# Reshaping a minibinder for a Ferrimonas DUF2947 protein

The surface this binder covers, on a DUF2947 domain-containing protein from Ferrimonas, mixes aromatic side chains with loops rich in charged residues, most of them acidic. A 64-residue minibinder lies across it, mainly using its first two helices.

Target sequence: MKYSDFSLYPYLWVFKRDDMGVDPVDMDQIKPLTPRAADELWQAQISKNGNHCTDLRKGDWAKNQNTWTTETRWDHAFEADDSALPEAVGEQLEWDPNTVVWICYGSDHVVETNWRVFRRNWKCFLFADEAALVIGKRRQQALFFVDDTTLRIGNRPG

Starting binder: MDYLERNFSIIIKADLSNEELVEDFISFFLSSLYFAKSEETVERIKELFEIYSPKLIEKLKENQ

In silico complex, binder last:
Amino acid sequence: MKYSDFSLYPYLWVFKRDDMGVDPVDMDQIKPLTPRAADELWQAQISKNGNHCTDLRKGDWAKNQNTWTTETRWDHAFEADDSALPEAVGEQLEWDPNTVVWICYGSDHVVETNWRVFRRNWKCFLFADEAALVIGKRRQQALFFVDDTTLRIGNRPG
Amino acid sequence: MDYLERNFSIIIKADLSNEELVEDFISFFLSSLYFAKSEETVERIKELFEIYSPKLIEKLKENQ
């Protein structure tokens, strides 16, 4: 996996905002992929022909309604004063804190981190874009932040 | 879209210094343009920048 220099990541400023409180140890674990590496991962795991979470194509697994077992809202949790994800996420995802996760916004925009860092700082990741697919390395479960209010939880194929 | 306007609103409402408010405002404008996928999105970002710039200026005056 090839990573971009985080100091040049266009949304670095979001993680550095004084009112976000991102722990320096967590900051060291946030690794934007190079555009080429992001595209390779996106084509392999998300979509051959779509290039953004809002522009997925027919046949992409995330467009299949059978992928998604739970739909909930995330906007109230985002507006809350704490860092908690919507309750349904903690109830359904049993990922180890060290699980490698990819936050996939589009074919040229994928950020790698781990489950602990995402859980603690998810509002930063969703401040940068309202739509994102979150997948775990070698995990079938997925999160889809579909738009500004809707979160889907489900299982991707194979 | 909605997240673009939401984020402009959050930025100008933050309890931060004037320097931080301006820096975050410009940073969001530039970073959202960097990732914009269409001319329509670019035009929406520019429109919101024009709408929210006077609101930011009012916040800066209140902080003085």

Every structure and outcome here comes from computer prediction, with nothing measured in a lab. Mutations are always in the binder, and each mutant is built from and compared with the parent, the best design so far.

## 1. Position 31

Problem: Ser31, in helix 2, rests against the target's Pro10 and Tyr11 and hydrogen-bonds to its Trp13. What does isoleucine in place of Ser31 do?

Solution: The mutant ranks far worse and cannot be placed confidently on the target. Isoleucine has no hydroxyl to offer and is probably too bulky here.

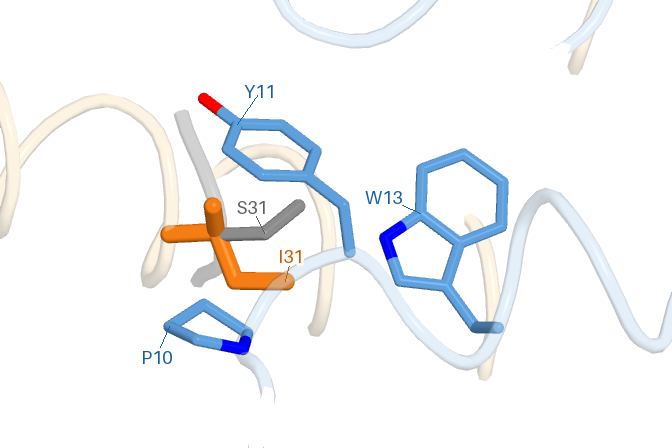
Isoleucine (orange) in place of Ser31 (gray), with target residues Pro10, Tyr11 and Trp13 (blue). These views use one predicted model apiece and draw its polar contacts as dashes; the text counts only contacts that most of the models share.

## 2. Position 16

Problem: Leu16, in a binder loop, only grazes the target's Arg17 and Asp18. How does phenylalanine in place of Leu16 fare?

Solution: It is predicted to boost binding, and this mutant becomes the parent. The ring lies against the target's Arg17 and Asp19, apparently bridging a gap that leucine leaves open.

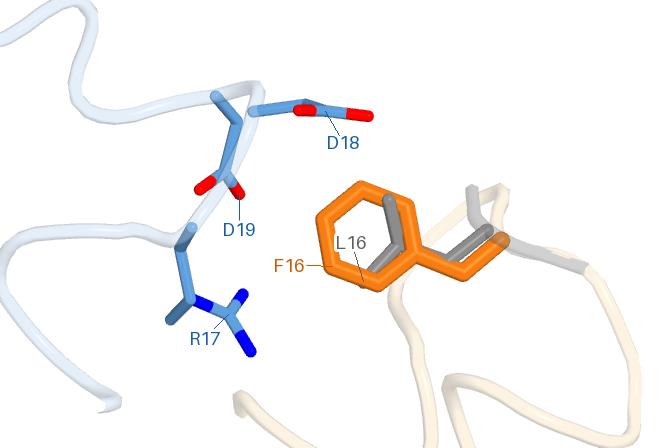
Phenylalanine in place of Leu16, with the target's Arg17, Asp18 and Asp19.

## 3. Positions 35 and 37

Problem: Phe35, in helix 2, contacts the target's Tyr9, Pro10, Tyr11 and His109. Loop residue Lys37 touches the target's His52 and forms a salt bridge with its Asp108. What about isoleucine in place of Phe35 and threonine in place of Lys37?

Solution: This is a far poorer predicted binder, with no reliable docked arrangement. Losing the ring, the charge or both could be responsible.

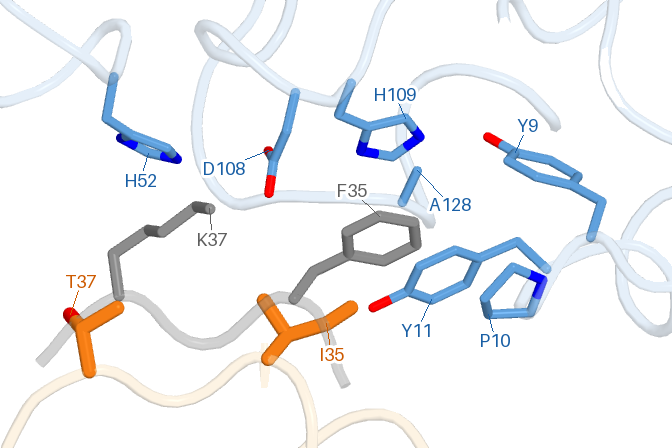
Isoleucine in place of Phe35 and threonine in place of Lys37, with target residues including Tyr11, His52, Asp108 and His109.

## 4. Positions 20 and 28

Problem: In helix 2, Glu20 sits near the target's similarly charged Asp18, while Phe28 meets the target's Tyr11, Trp13 and Phe127. What follows from serine in place of Glu20 and histidine in place of Phe28?

Solution: The mutant ranks better, and both mutations carry forward. Ser20 makes no lasting contact, His28 keeps only Trp13, and the binder's Phe35 loses the target's Tyr9. Relief of charge repulsion may outweigh the lost packing, though neither mutation is tested alone.

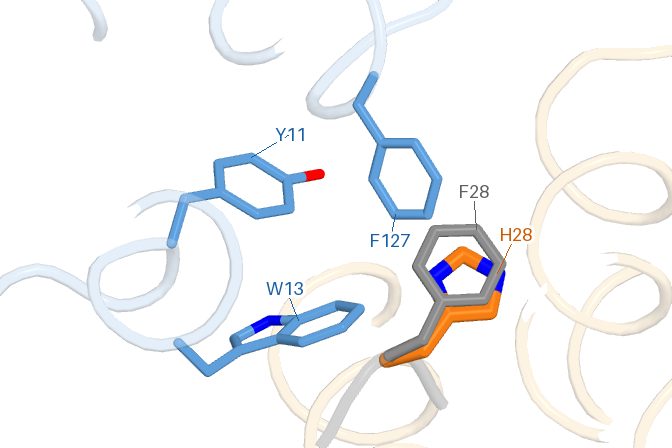
Histidine in place of Phe28, with the target's Tyr11, Trp13 and Phe127.

## 5. Position 7

Problem: Asn7, in helix 1, leans on the target's Phe127 and hydrogen-bonds to its backbone. What happens with tyrosine in place of Asn7?

Solution: Predicted binding diminishes sharply. Tyrosine still touches Phe127 but bonds to the backbone of the target's Leu126 instead, suggesting that the short amide fits this spot better.

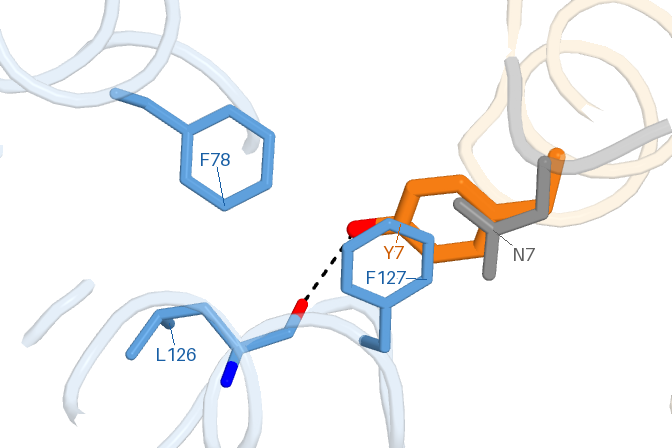
Tyrosine in place of Asn7, with the target's Phe78, Leu126 and Phe127.

## 6. Positions 16, 24 and 27

Problem: Phe16 now covers the target's Arg17, Asp18 and Asp19. In helix 2, Asp24 and Ser27 touch the target's Trp13, and Asp24 forms a salt bridge with Arg17. What about asparagine in place of Phe16, serine in place of Asp24 and lysine in place of Ser27?

Solution: Together they rank far worse. Ser24 and Lys27 still touch Trp13, and Lys27 adds a backbone hydrogen bond to it, but Asn16 merely skims the aspartates and the salt bridge disappears. A looser hold around Arg17 is the likely cost.

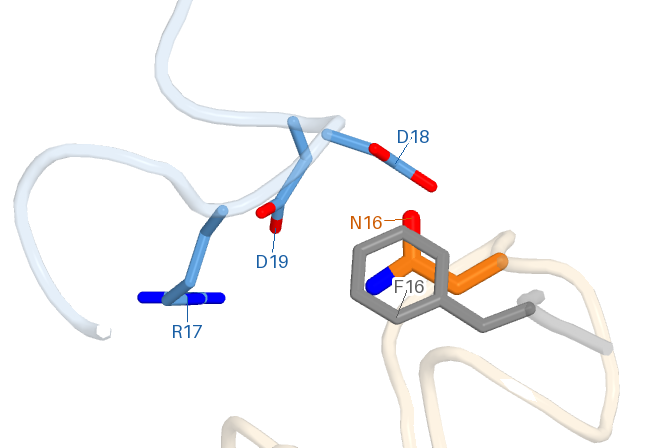
Asparagine in place of Phe16, with the target's Arg17, Asp18 and Asp19.

## 7. Position 35

Problem: The parent's Phe35 sits against the target's Pro10, Tyr11 and His109. How does asparagine in place of Phe35 compare?

Solution: It makes a much poorer predicted binder. Asn35 touches and hydrogen-bonds to Tyr11, and the binder's Ser20 gains a hydrogen bond to the target's Asp18. These seem a poor substitute for the ring's broad coverage.

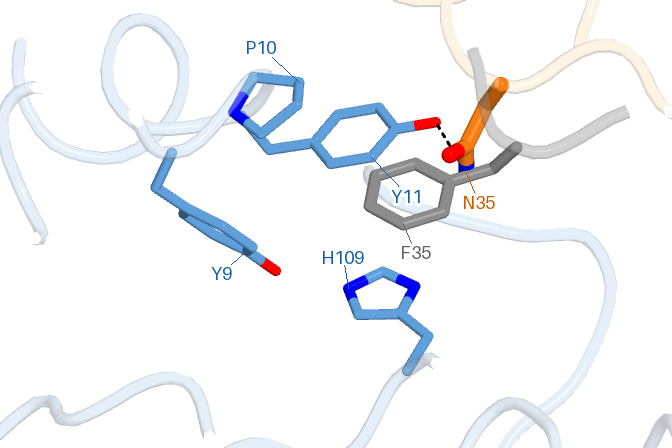
Asparagine in place of Phe35, with the target's Tyr9, Pro10, Tyr11 and His109.

## 8. Position 10

Problem: Ile10, in helix 1, presses on the target's Phe127. What does alanine in place of Ile10 do?

Solution: The mutant ranks worse. Alanine hardly reaches Phe127, so a useful hydrophobic contact is probably lost.

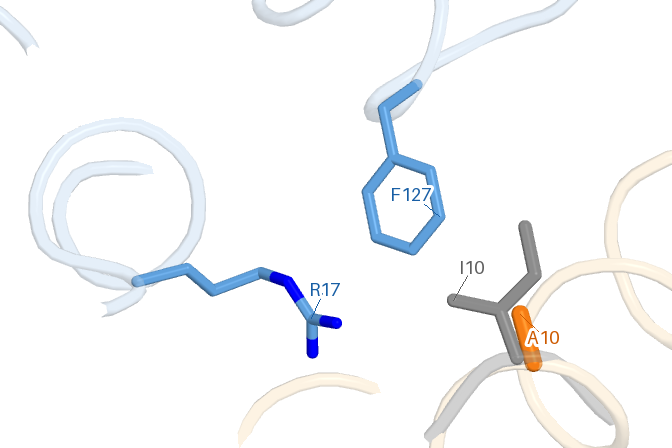
Alanine in place of Ile10, with the target's Arg17 and Phe127.

## 9. Position 14

Problem: Ala14, in a binder loop, just brushes the target's Arg17. What comes of methionine in place of Ala14?

Solution: It is predicted to diminish binding greatly. Methionine only grazes the target's Arg17 and Asp19, while Arg17 loses both its packing with the binder's Phe16 and its salt bridge with the binder's Asp24. The longer side chain seems to disrupt its neighbours.

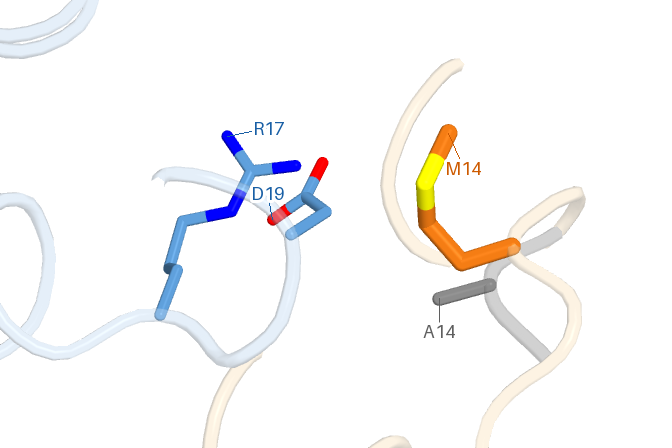
Methionine in place of Ala14, with the target's Arg17 and Asp19.

## 10. Positions 3, 28 and 35

Problem: Tyr3, in helix 1, lies along the target's Ala128, Asp129 and Glu130. His28 meets the target's Trp13, and Phe35 its Pro10, Tyr11 and His109. What about histidine in place of Tyr3, asparagine in place of His28 and serine in place of Phe35?

Solution: This mutant ranks far worse. His3 loses Ala128 but gains a backbone hydrogen bond to the target's Asp148, and Asn28 keeps Trp13. Ser35 only hydrogen-bonds to Tyr11, and the binder's Ser31 trades Pro10 for a backbone bond to Tyr11. Given mutant 7, losing Phe35 plausibly contributes.

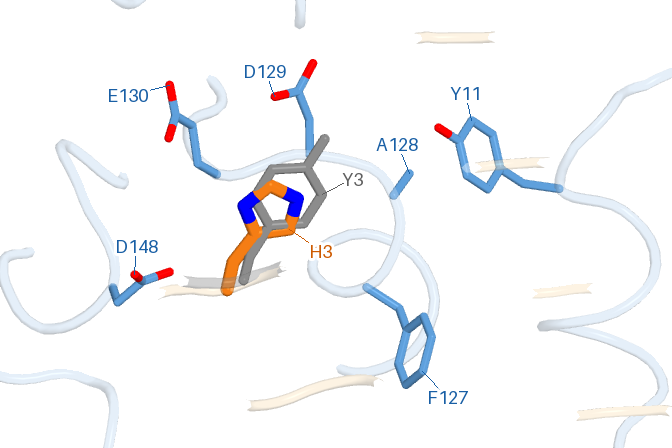
Histidine in place of Tyr3, with target residues including Ala128, Asp129, Glu130 and Asp148.

## 11. Positions 16 and 35

Problem: Phe16 covers the target's Arg17 to Asp19, and Phe35 its Pro10, Tyr11 and His109. What happens with aspartate in place of Phe16 and asparagine in place of Phe35?

Solution: The result is a far poorer predicted binder. Asp16 brings negative charge near Asp19, and Asn35 offers only a hydrogen bond to Tyr11. The binder's Ser31 also leaves Pro10, though its Tyr3 gains a backbone bond to the target's Asp148. Repulsion may compound the lost packing.

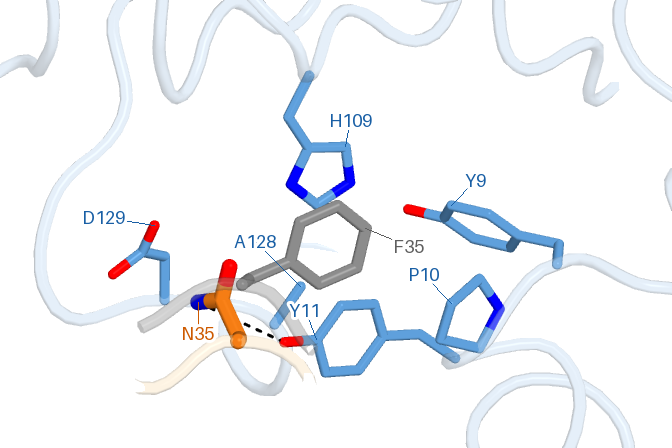
Asparagine in place of Phe35, with target residues including Tyr9, Pro10, Tyr11 and His109.

## 12. Positions 7 and 16

Problem: Asn7 touches and hydrogen-bonds to the target's Phe127, and Phe16 spans the target's Arg17 to Asp19. How do glutamine in place of Asn7 and tyrosine in place of Phe16 fare?

Solution: The pair ranks far worse. Gln7 keeps both interactions, Tyr16 loses only Asp18, and the binder's Tyr3 gains a hydrogen bond to the target's Ala128 backbone. The contacts do not explain so large a drop.

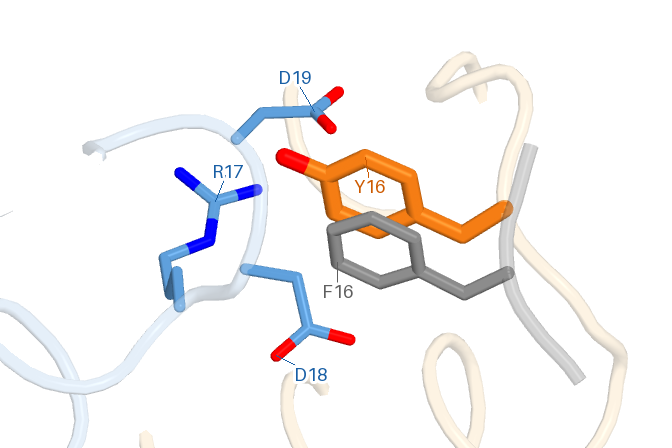
Tyrosine in place of Phe16, with the target's Arg17, Asp18 and Asp19.

## 13. Positions 3 and 32

Problem: Tyr3 rests on the target's Ala128 to Glu130, and Ser32, in helix 2, scarcely reaches the target's Tyr11. What about arginine in place of Tyr3 and glutamate in place of Ser32?

Solution: They are predicted to diminish binding. Arg3 loses Ala128 but hydrogen-bonds to the target's backbone at Leu126 and Asp129, while Glu32 touches and bonds to Tyr11. Perhaps the new bonds do not repay the cost of stripping water from charged groups.

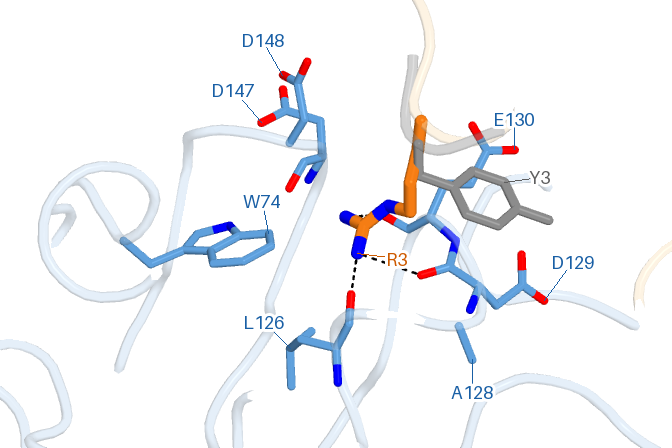
Arginine in place of Tyr3, with target residues including Leu126, Ala128, Asp129 and Glu130.

## 14. Positions 11 and 24

Problem: Ile11, in helix 1, and Asp24 both touch the target's Trp13, and Asp24 pairs with the target's Arg17. What do valine in place of Ile11 and asparagine in place of Asp24 do?

Solution: They give a much poorer predicted binder. Both still reach Trp13, but the salt bridge is gone and the binder's Phe16 loses Arg17. The missing charge is a likely cause, though valine may contribute.

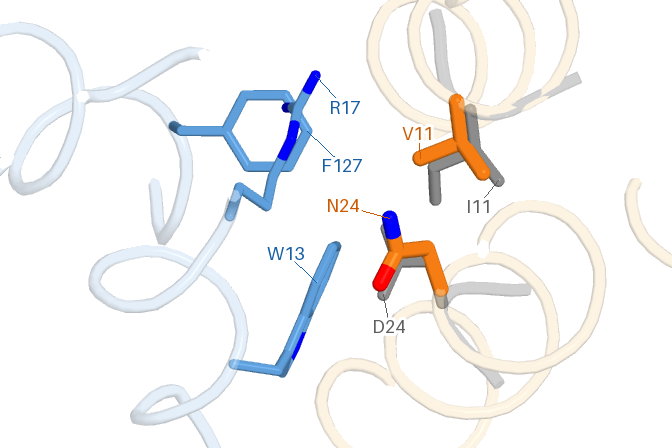
Asparagine in place of Asp24 and valine in place of Ile11, with the target's Trp13, Arg17 and Phe127.

## 15. Position 28

Problem: His28 lies against the target's Trp13. How does tryptophan in place of His28 compare?

Solution: It ranks worse. Tryptophan touches the same residue, so the contacts offer no explanation, although the larger ring may be harder to accommodate.

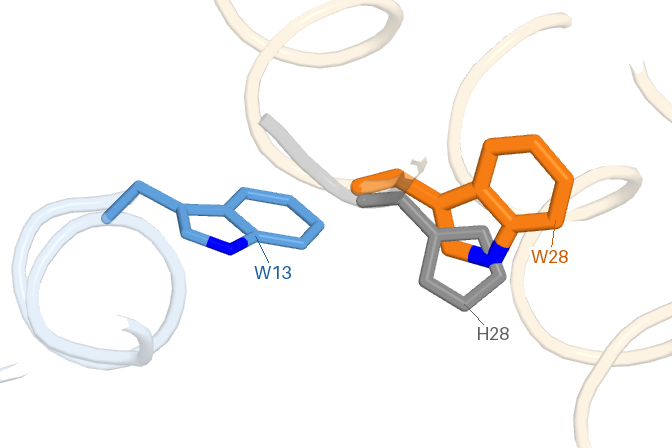
Tryptophan in place of His28, with the target's Trp13.

## 16. Positions 11, 24 and 37

Problem: Ile11 and Asp24 contact the target's Trp13, Asp24 pairs with its Arg17, and Lys37 meets its His52 and Asp108. What follows from phenylalanine in place of Ile11, tryptophan in place of Asp24 and arginine in place of Lys37?

Solution: Predicted binding diminishes steeply. Phe11 and Arg37 preserve the old contacts, and Trp24 touches the target's Trp13, Arg17 and Asp18. However, Arg17 again loses its salt bridge and its contact with the binder's Phe16, which added bulk apparently cannot replace.

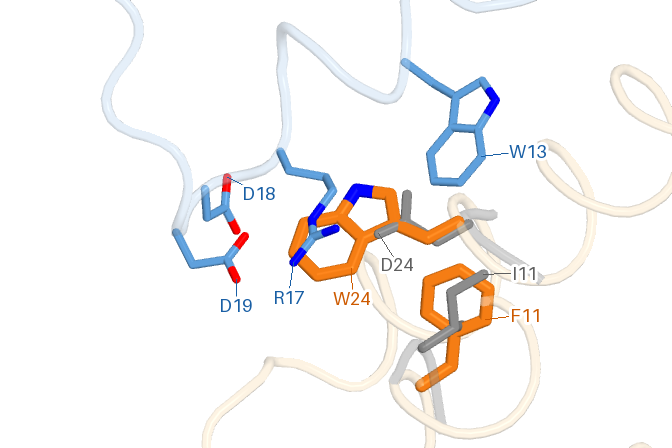
Tryptophan in place of Asp24 and phenylalanine in place of Ile11, with the target's Trp13, Arg17, Asp18 and Asp19.

## 17. Positions 3, 32 and 41

Problem: Tyr3 lies on the target's Ala128 to Glu130, and Ser32 grazes its Tyr11. Thr41, in the binder's helix 3, has no consistent target contact. What about phenylalanine in place of Tyr3, threonine in place of Ser32 and lysine in place of Thr41?

Solution: This is a better predicted binder, and all three mutations are kept. Phe3 leaves Ala128 and nestles among the target's Trp74, Leu126, Asp129, Glu130, Ala131, Asp147 and Asp148. Lys41 forms a salt bridge with Glu130, while Thr32 still only brushes Tyr11.

Elsewhere in the binder, Leu4 now touches Glu130, Asp2 brings a like charge near it, and Phe35 regains the target's Tyr9. A ring that buries more easily without its hydroxyl and the new charge pair could both help, but their effects cannot be separated.

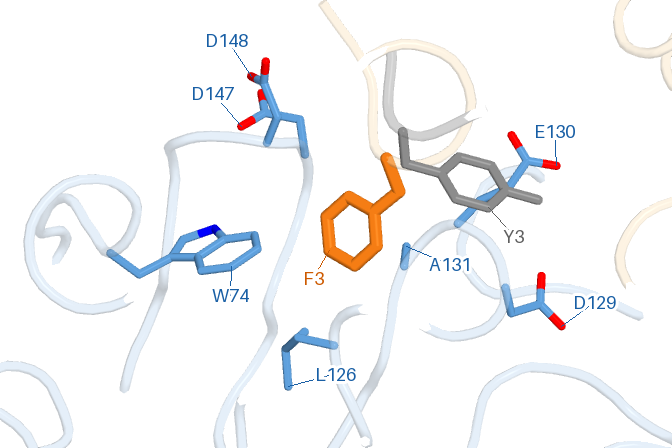
Phenylalanine in place of Tyr3, with target residues including Trp74, Leu126, Glu130 and Ala131.

## What this target wants

Mutant 17 is the best design overall and ranks far better than the start. It carries Phe3, Phe16, Ser20, His28, Thr32 and Lys41.

Final binder: MDFLERNFSIIIKADFSNESLVEDFISHFLSTLYFAKSEEKVERIKELFEIYSPKLIEKLKENQ

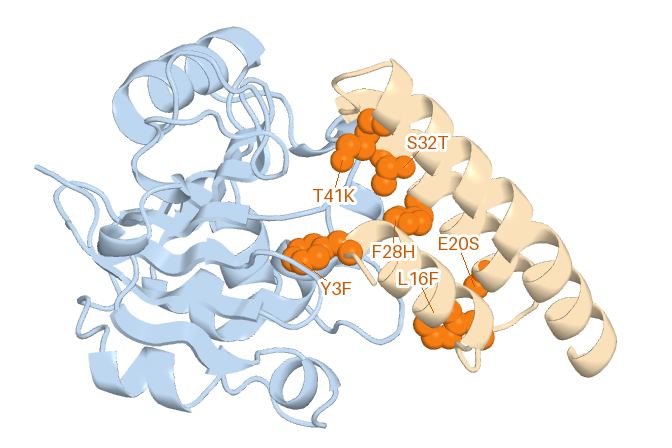
The final complex, with the target pale blue, the binder pale orange and side chains that differ from the start as orange spheres.

The predictions favor phenylalanine at binder position 16, over the target's Arg17 to Asp19, and at 35, over its Pro10, Tyr11 and His109. Against the target's Phe127, they favor a hydrophobic side chain with isoleucine's reach at 10 and a hydrogen-bonding asparagine at 7. Small residues are preferred at 31, where serine bonds to the target's Trp13, and at 14.

With less certainty, because the mutations come in groups, they favor phenylalanine at 3, histidine at 28, a neutral residue at 20 and complementary charges: the binder's Asp24, Lys37 and Lys41 facing the target's Arg17, Asp108 and Glu130, respectively.

They argue against bulk at 7, 14 and 31, tryptophan at 28, acidic side chains beside the target's Asp18 and Asp19, and giving up the ring at 35 for a hydrogen bond.